Substitutions in a nanobody against a nucleotidyl transferase domain

The nanobody covers a surface made of a largely hydrophobic helix, a neighbouring strand, and a loop that runs into a second helix bearing aromatic side chains. The target is a polymerase nucleotidyl transferase domain-containing protein from Arsenicibacter rosenii. All structures and binding changes described here come from computation, and none has been measured.

Target sequence: MHPIVEQKMASLKQLCEAHKIKSMYLFGSAVDGTFNEQRSDIDFLVRFQDGLRPEEAGQHLLTLQCELEDLFSRKVDLMIERPFRNPYFANSVEATKQMIYAA

Starting nanobody: QVQLVESGGGLVQPGGSLRLSCVDSRSISIFSIKNWYRQAPGKERELVAALLGRYRTAYADSVKGRFTISRDNAKNTVYLQMRDLKPEDTAVYYCNLEDQFYPDDEPWGQGTQVTVSS

This is the structural model for those sequences.
């Protein structure tokens, strides 16, 4: 895990709790050692706690997206963790993903 | 009513370029997964490019470095820029906007034919 993420773990935990996140993974360049501090995005996968309605989860995603970009002062991709249909894509994600939060 | 319209296909020589467009009458959500699939005769439909959220992309190995997916939210359009086209890229190309919360509401368009031959 790149230090830029590691240094913010306390704030990440608070955001995950506030947005009813069950689990969060980091993936991509922030895990695989290719992170460029001037240019790289930070990539997250999340699962919501059980019982959240889709419109509630969508609002949490939108707000959390903005808060993560503010926290890290850079572009962030935030996605729902799910089985991906294309194995080329699934393999790319699985090669780098690292769990960083669990409720 | 939701309607996806693919366009930009055609006949091109090997090594050529095409840009495919997928227009949705709705506003495109930043949380939908934007996909381009292709289907050649007698083969199953395969995913060739995806845009996950705002920035993250993924490509099939067979098109990496040649195809680029992008979006223009002001035009409700997803693009597939194809370069260095090869005969094996011949297929009908479909876009699909996969909603992460309501997958049963995701429409398919009619597709656009891409033919690469000398």
């Amino acid at each position: 895990m790149h230090p830029i993420v590691e240094q913010k773990m306390a704030s990440l935990k608070q955001l995950c709790e506030a947005h009813k996140i069950k689990s969060m993974y980091l993936f991509g360049s922030a895990v695989d050692g290719t992170f460029n501090e001037q240019r790289s995005d930070i990539d997250f996968l999340v699962r919501f706690q059980d019982g959240l309605r889709p419109e509630e989860a969508g609002q949490h995603l939108l707000t959390l997206q903005c808060e993560l970009e503010d926290l890290f002062s850079r572009k962030v991709d935030l996605m729902i963790e799910r089985p991906f249909r294309n194995p080329y894509f699934a393999n790319s994600v699985e090669a780098t993903k690292q769990m960083i939060y669990a409720a | 009513q939701v309607q996806l319209v693919e366009s930009g296909g055609g006949l091109v020589q090997p090594g050529g370029s095409l840009r495919l467009s997928c227009v949705d009458s709705r506003s495109i959500s930043i949380f939908s997964i934007k996909n381009w699939y292709r289907q050649a005769p007698g083969k199953e439909r395969e995913l060739v490019a995806a845009l996950l959220g705002r920035y993250r992309t993924a490509y099939a190995d067979s098109v990496k470095g040649r195809f680029t997916i992008s979006r223009d939210n002001a035009k409700n359009t997803v693009y597939l820029q194809m370069r260095d086209l090869k005969p094996e890229d011949t297929a009908v190309y479909y876009c699909n906007l996969e909603d992460q919360f309501y997958p049963d509401d995701e429409p398919w368009g009619q597709g656009t034919q891409v033919t690469v031959s000398s």

Residues are numbered sequentially along each chain, without an antibody numbering scheme. Each mutant is compared with the parent sequence, meaning the best design up to that point.

1. What happens with F31L and L52K? In CDR1, Phe31 rests against target Leu61 and Leu62, and in CDR2, Leu52 meets target Met79 and Phe89. Predicted binding is greatly reduced, and the parent sequence stays. The mutant cannot be placed reliably on the target. A charged lysine beside methionine and phenylalanine is a plausible cause, although the two substitutions are not separated.

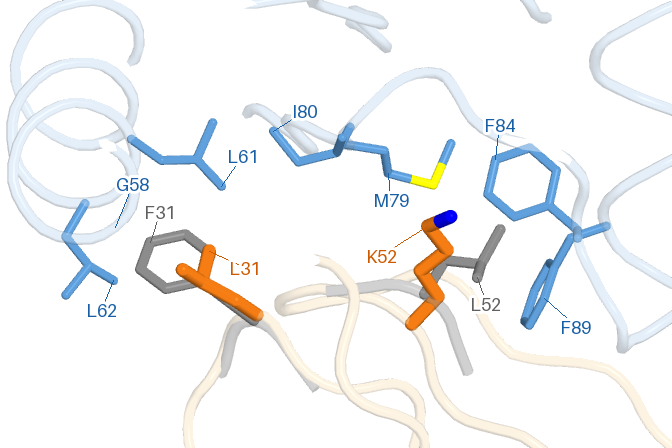
F31L and L52K near target Leu61, Leu62, Met79 and Phe89, with old side chains gray, new ones orange and target residues blue. Each close-up shows one of several predicted models, with close polar atoms joined by dashes; the text follows the consensus of the predictions, so the two can differ.

2. How do I33L and R54F fare? Ile33 in CDR1 has no consistent target contact, while Arg54 in CDR2 hydrogen-bonds through its backbone to target Asp77. Predicted binding is improved, and both are carried forward. Phe54 keeps that bond and settles against target Leu61, Leu62, Gln65 and Leu78, while binder Tyr55 gains hydrogen bonds to target Gln65 and Glu69. Leu33 still makes no lasting contact, so covering the leucines with a ring is the likelier explanation.

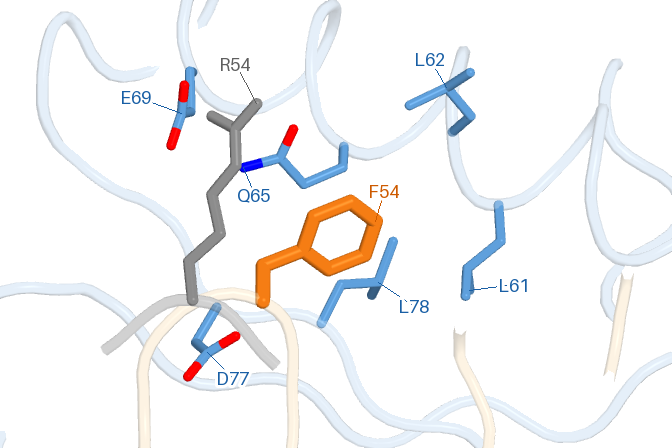
R54F with target Leu61, Leu62, Gln65, Asp77 and Leu78.

3. What do G53H and F54S do to CDR2? Gly53 only grazes target Asp77, Leu78 and Met79, and Phe54 covers the leucine patch. Predicted affinity is much lower, and neither is kept. No dependable binding geometry emerges. Histidine may crowd the strand, and serine is probably too small and polar to replace the ring.

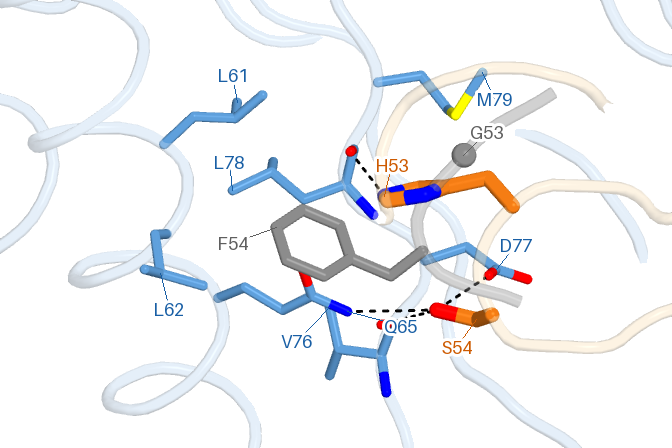
G53H and F54S with target Leu61, Leu62, Asp77, Leu78 and Met79.

4. What is the effect of R56W and F101Y? Arg56 in CDR2 forms a salt bridge with target Asp43, touches Met79 and bonds through its backbone to Asp77. Phe101 in CDR3 meets target Phe48, Pro54 and Ala57. The pair is computed to be strongly unfavorable and is dropped. Trp56 reaches target Tyr88 and Phe89, and Tyr101 bonds to the backbone of target Leu52. These gains apparently cannot offset losing the salt bridge and binder Phe54's contacts with target Leu61 and Leu78.

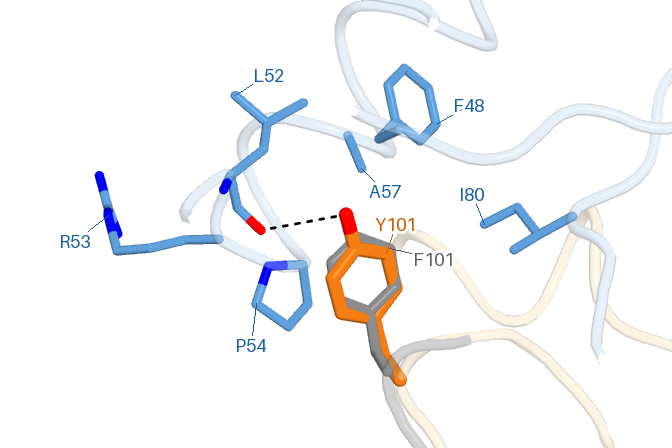
F101Y with target Phe48, Leu52, Pro54, Ala57 and Ile80.

5. How does CDR2 respond to L52T and Y55G? Binder Leu52 touches target Phe89, while Tyr55 lies along target Lys75 to Asp77 and hydrogen-bonds to Gln65, Glu69 and Asp77. Predicted affinity is higher, and this mutant becomes the parent sequence. The nanobody shifts: Gly55 has no stable contact, and binder residues 54 and 56 lose their backbone bonds to target Asp77. Thr52 now hydrogen-bonds to that aspartate while touching Met79 and Phe89. Binder Leu33 also reaches target Phe89, and binder Glu98 bonds to the backbone of target Asn86, so the new seating may outweigh the lost tyrosine.

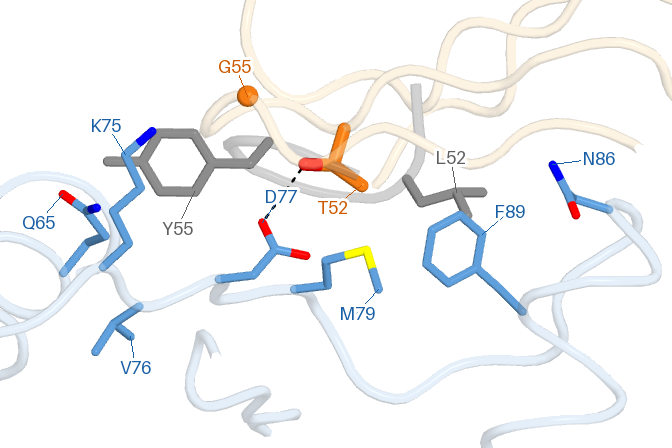
L52T and Y55G with target Gln65, Lys75, Asp77, Met79 and Phe89.

6. What follows from L33Q and E98F? Leu33 sits against target Phe84, Asn86 and Phe89, and Glu98 in CDR3 hydrogen-bonds to the backbone of target Arg85 and Asn86. Predicted binding is sharply reduced, so the parent sequence stands. The mutant's position on the target is uncertain. Glutamine probably suits the aromatic neighbours poorly, and a phenyl ring cannot replace glutamate's hydrogen bonds.

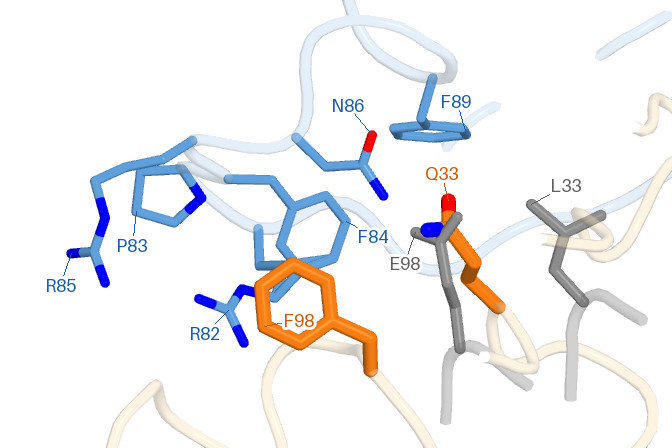
L33Q and E98F with target Phe84, Arg85, Asn86 and Phe89.

7. What about E98Q and D99R in CDR3? Glu98 holds the target loop at Arg85 and Asn86, and the backbone of Asp99 bonds to target Arg82. Predicted affinity is far lower, and both are discarded. No convincing complex is modelled. Removing two negative charges and adding a positive one probably works against this arginine-bearing loop.

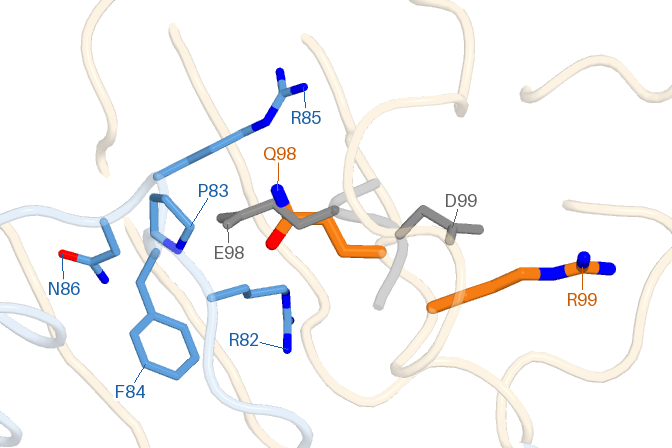
E98Q and D99R with target Arg82, Arg85 and Asn86.

8. How does the mutant with L33F and E98Y compare? Leu33 contacts target Phe84, Asn86 and Phe89, and Glu98 bonds to the adjoining loop backbone. It is computed to be highly unfavorable and is set aside. Its placement is unresolved, but the rings may be too bulky here, and the carboxylate is again missing.

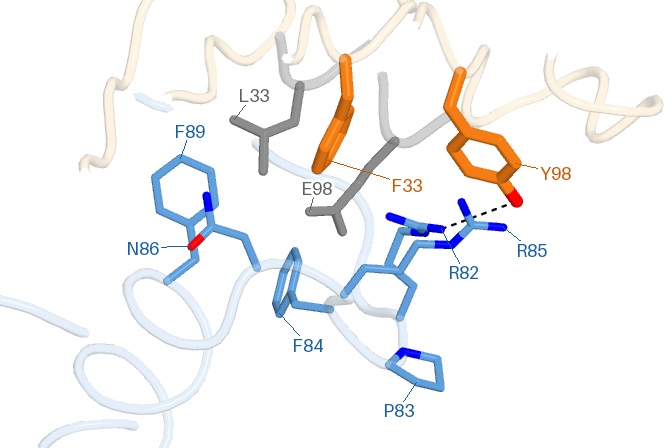
L33F and E98Y with target Phe84, Arg85, Asn86 and Phe89.

9. What comes of L33I and F54Y? Leu33 lies by target Phe84 and Phe89, and Phe54 by target Leu61, Leu62, Gln65 and Leu78. Predicted binding is greatly reduced, and neither is retained. There is no trustworthy structure to explain why such modest changes cost so much. The added hydroxyl may sit badly among leucines, or isoleucine's branching may no longer fit the shifted interface.

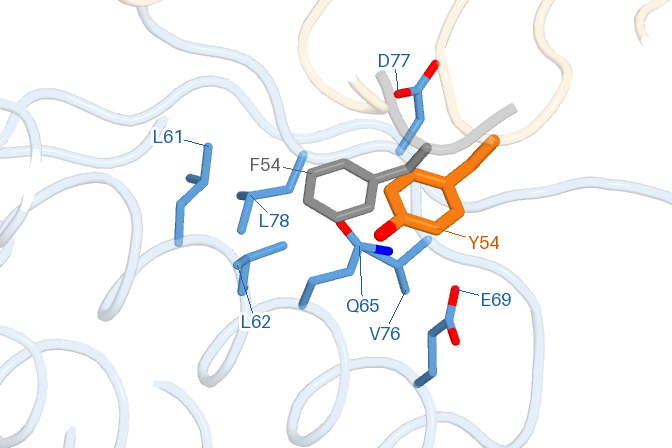
F54Y with target Leu61, Leu62, Gln65 and Leu78.

10. What results from F31L and A58V? Phe31 touches target Gly58, Leu61 and Leu62, and Ala58 in CDR2 touches target Tyr88. Predicted binding is improved, and both join the parent sequence. Leu31 still meets the two leucines, Val58 reaches target Phe89 as well as Tyr88, and binder Glu98 gains a salt bridge with target Arg82. Some contacts go, including that of binder Thr52 with target Met79. Valine may fill the space by the aromatic pair better, though credit cannot be divided. The result also casts suspicion on L52K in the first mutant, albeit in a different background.

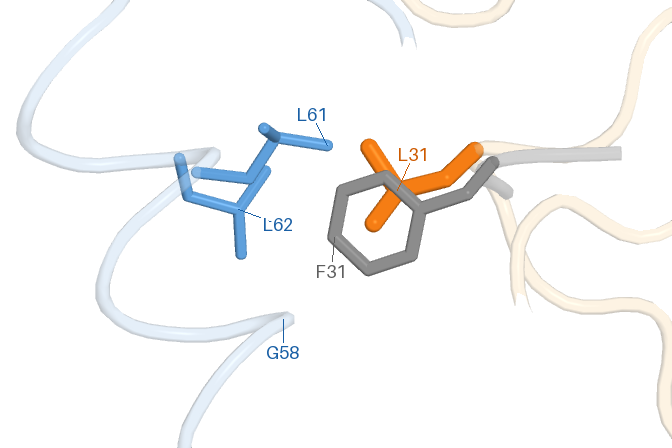
F31L with target Gly58, Leu61 and Leu62.

11. Where do F54R and Q100Y lead? Phe54 covers the leucine patch, while Gln100 in CDR3 touches target Met79 and Ile80 and hydrogen-bonds to the Ile80 backbone. Predicted affinity is much lower, and the parent sequence remains. Arg54 leaves the leucines and forms a salt bridge with target Glu69. Tyr100 touches target Ala57 and Ile80 without the hydrogen bond, and binder Asp104 loses its salt bridge to target Arg85. The new ion pair seems poor compensation.

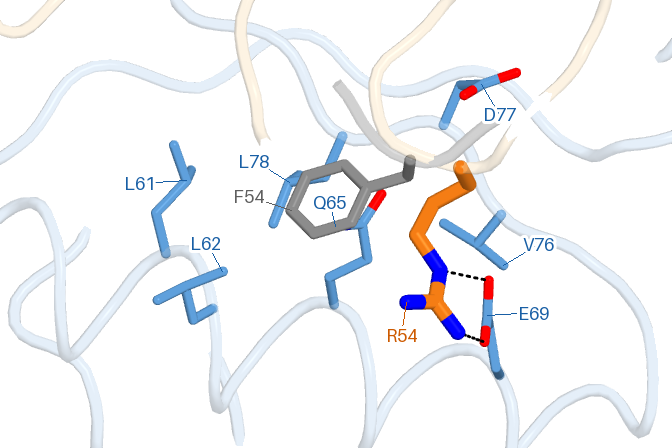
F54R with target Leu61, Leu62, Gln65, Glu69 and Leu78.

12. What do N35S and F54S bring? Asn35 in CDR1 hydrogen-bonds to target Asn86, and Phe54 lies on the target's leucines. The combination is computed to be very unfavorable and is not kept. No well-defined arrangement is found. Serine may be too short to reach Asn86 from one position or to cover the leucines from the other.

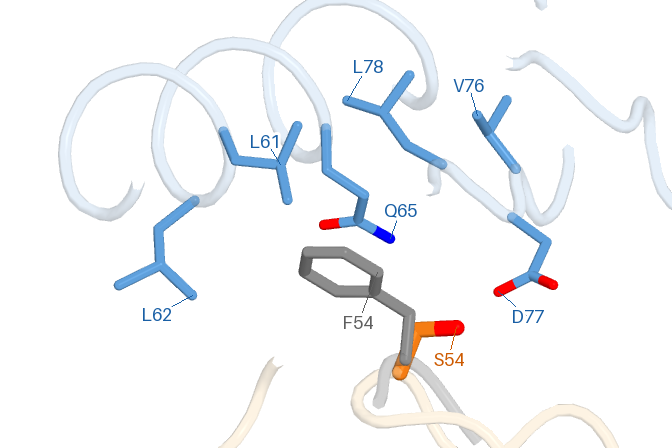
F54S, with the mutant overlaid on the parent's pose, near target Leu61, Leu62, Gln65 and Leu78.

13. How do N35D and F54W perform at the same positions? Asn35 pairs with target Asn86, and Phe54 contacts target Leu61, Leu62, Gln65 and Leu78. Predicted binding is severely reduced, and both are dropped. Asp35 keeps the hydrogen bond, and Trp54 keeps those neighbours while adding a bond to the target Leu78 backbone, so the contacts explain little. Binder Leu31 does lose target Leu61, and binder Phe101 loses target Pro54. The larger ring may displace them, or the new charge may be costly.

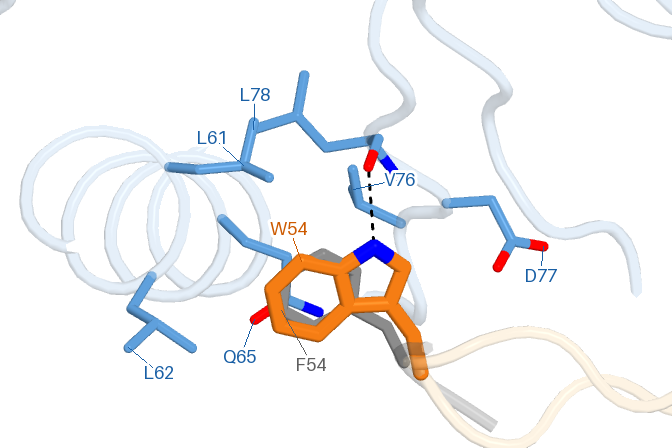
F54W with target Leu61, Leu62, Gln65, Asp77 and Leu78.

14. What happens with F54Q and D105Y? Phe54 occupies the leucine patch, whereas Asp105 in CDR3 has no regular target partner. Predicted affinity is far lower, leaving the parent sequence in place. Gln54 touches target Gln65 and Asp77 and bonds to the Leu78 backbone, but no longer meets Leu61 or Leu62. Tyr105 finds no lasting contact, and binder Asp104 loses its bridge to target Arg85. Uncovering the leucines probably contributes.

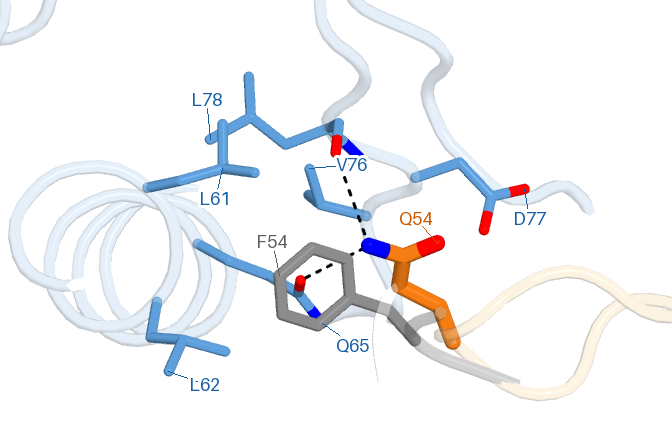
F54Q with target Leu61, Leu62, Gln65, Asp77 and Leu78.

15. How does CDR3 respond to E98R and F101R? Glu98 pairs with target Arg82 and bonds to the loop backbone, while Phe101 rests on target Pro54, Ala57, Gly58 and Ile80. Predicted binding is drastically reduced, and neither is adopted. The modelled complex is unreliable. Arg98 is likely repelled by the target's arginines, and Arg101 would bring charge to a nonpolar surface.

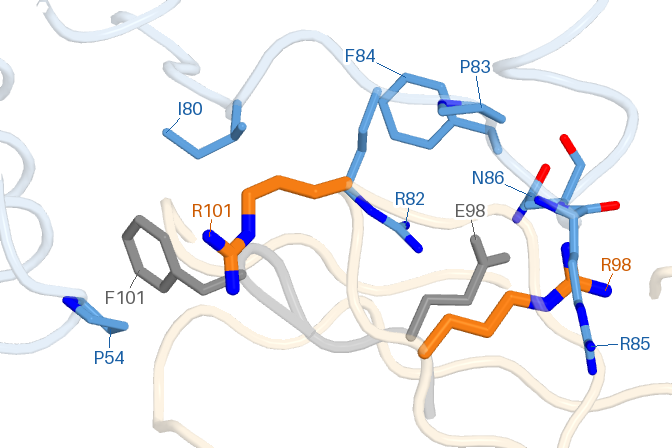
E98R and F101R, with the mutant overlaid on the parent's pose, near target Pro54, Ile80, Arg82 and Arg85.

16. What is the effect of F54R with Q100L? Phe54 meets the target's leucines, and Gln100 bonds to the backbone of target Ile80. This pair is computed to be strongly unfavorable and is discarded. Arg54 again trades the leucines for target Glu69, and Leu100 touches Ile80 but cannot hydrogen-bond through its side chain. Binder Tyr37 gains bonds to the target loop, while binder Arg56 and Asp104 lose their links to target Tyr88 and Arg85. Both F54R mutants also replace Gln100, so either position could be responsible.

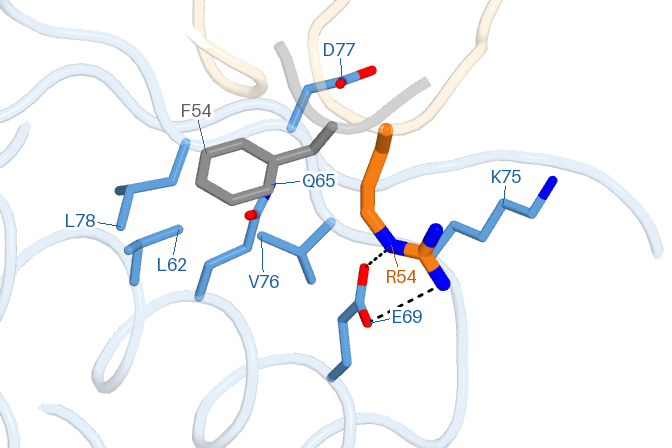
F54R with target Leu62, Gln65, Glu69, Asp77 and Leu78.

17. What do T52N and Y102F change? Thr52 hydrogen-bonds to target Asp77 and touches Phe89, and Tyr102 in CDR3 touches target Pro54. Predicted affinity is much lower, and the parent sequence is retained. Phe102 still meets Pro54. Asn52 keeps the hydrogen bond but loses Phe89, and binder Leu33 loses target Phe84. Position 52 may need some nonpolar surface, which leucine and threonine both offer.

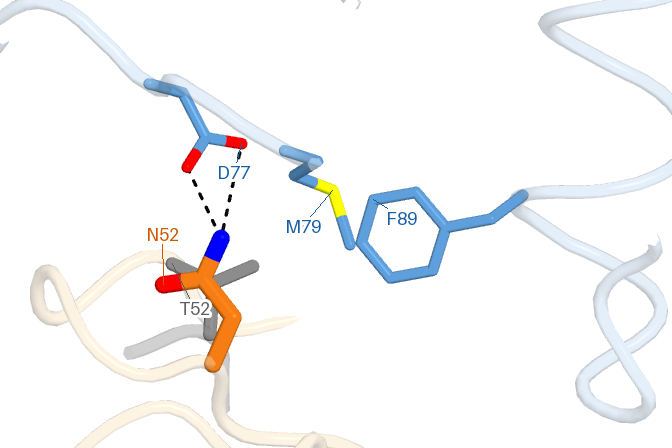
T52N with target Asp77, Met79 and Phe89.

The best design overall is mutant 10, carrying F31L, I33L, L52T, R54F, Y55G and A58V. Its predicted binding is greatly improved over the start, and its interface is modelled with confidence.

Final nanobody: QVQLVESGGGLVQPGGSLRLSCVDSRSISILSLKNWYRQAPGKERELVAALTGFGRTVYADSVKGRFTISRDNAKNTVYLQMRDLKPEDTAVYYCNLEDQFYPDDEPWGQGTQVTVSS

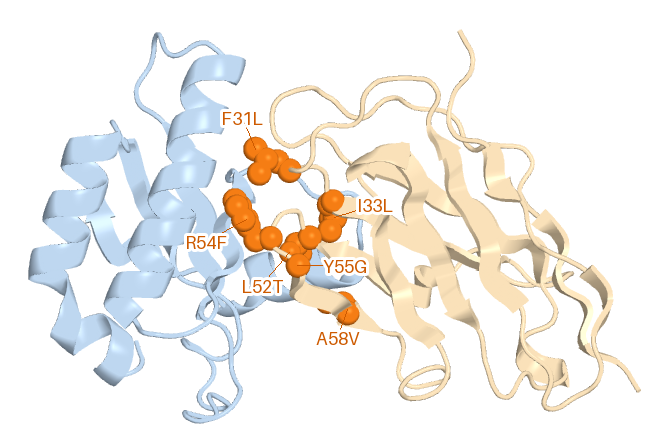
The final complex, with the target pale blue, the binder pale orange and side chains that differ from the start as orange spheres.

Because substitutions come in pairs, preferences at single positions are inferences. The predictions favor nonpolar cover for the target's hydrophobic patches: binder Phe54 and Leu31 over target Leu61 and Leu62, binder Phe101 over target Pro54, Ala57 and Ile80, and binder Leu33 and Val58 around target Phe84, Tyr88 and Phe89. Binder Thr52 combines a nonpolar contact to target Phe89 with a hydrogen bond to Asp77, and glycine is accommodated at binder position 55.

They also favor matched polar partners: binder Glu98 and Asp104 for target Arg82 and Arg85, binder Arg56 for target Asp43, binder Asn35 for target Asn86, and binder Gln100 for the target Ile80 backbone. The computed results argue against replacing binder Glu98, putting positive charge opposite the target's arginines or nonpolar patches, and exchanging binder Phe54 for a polar residue or even another aromatic one.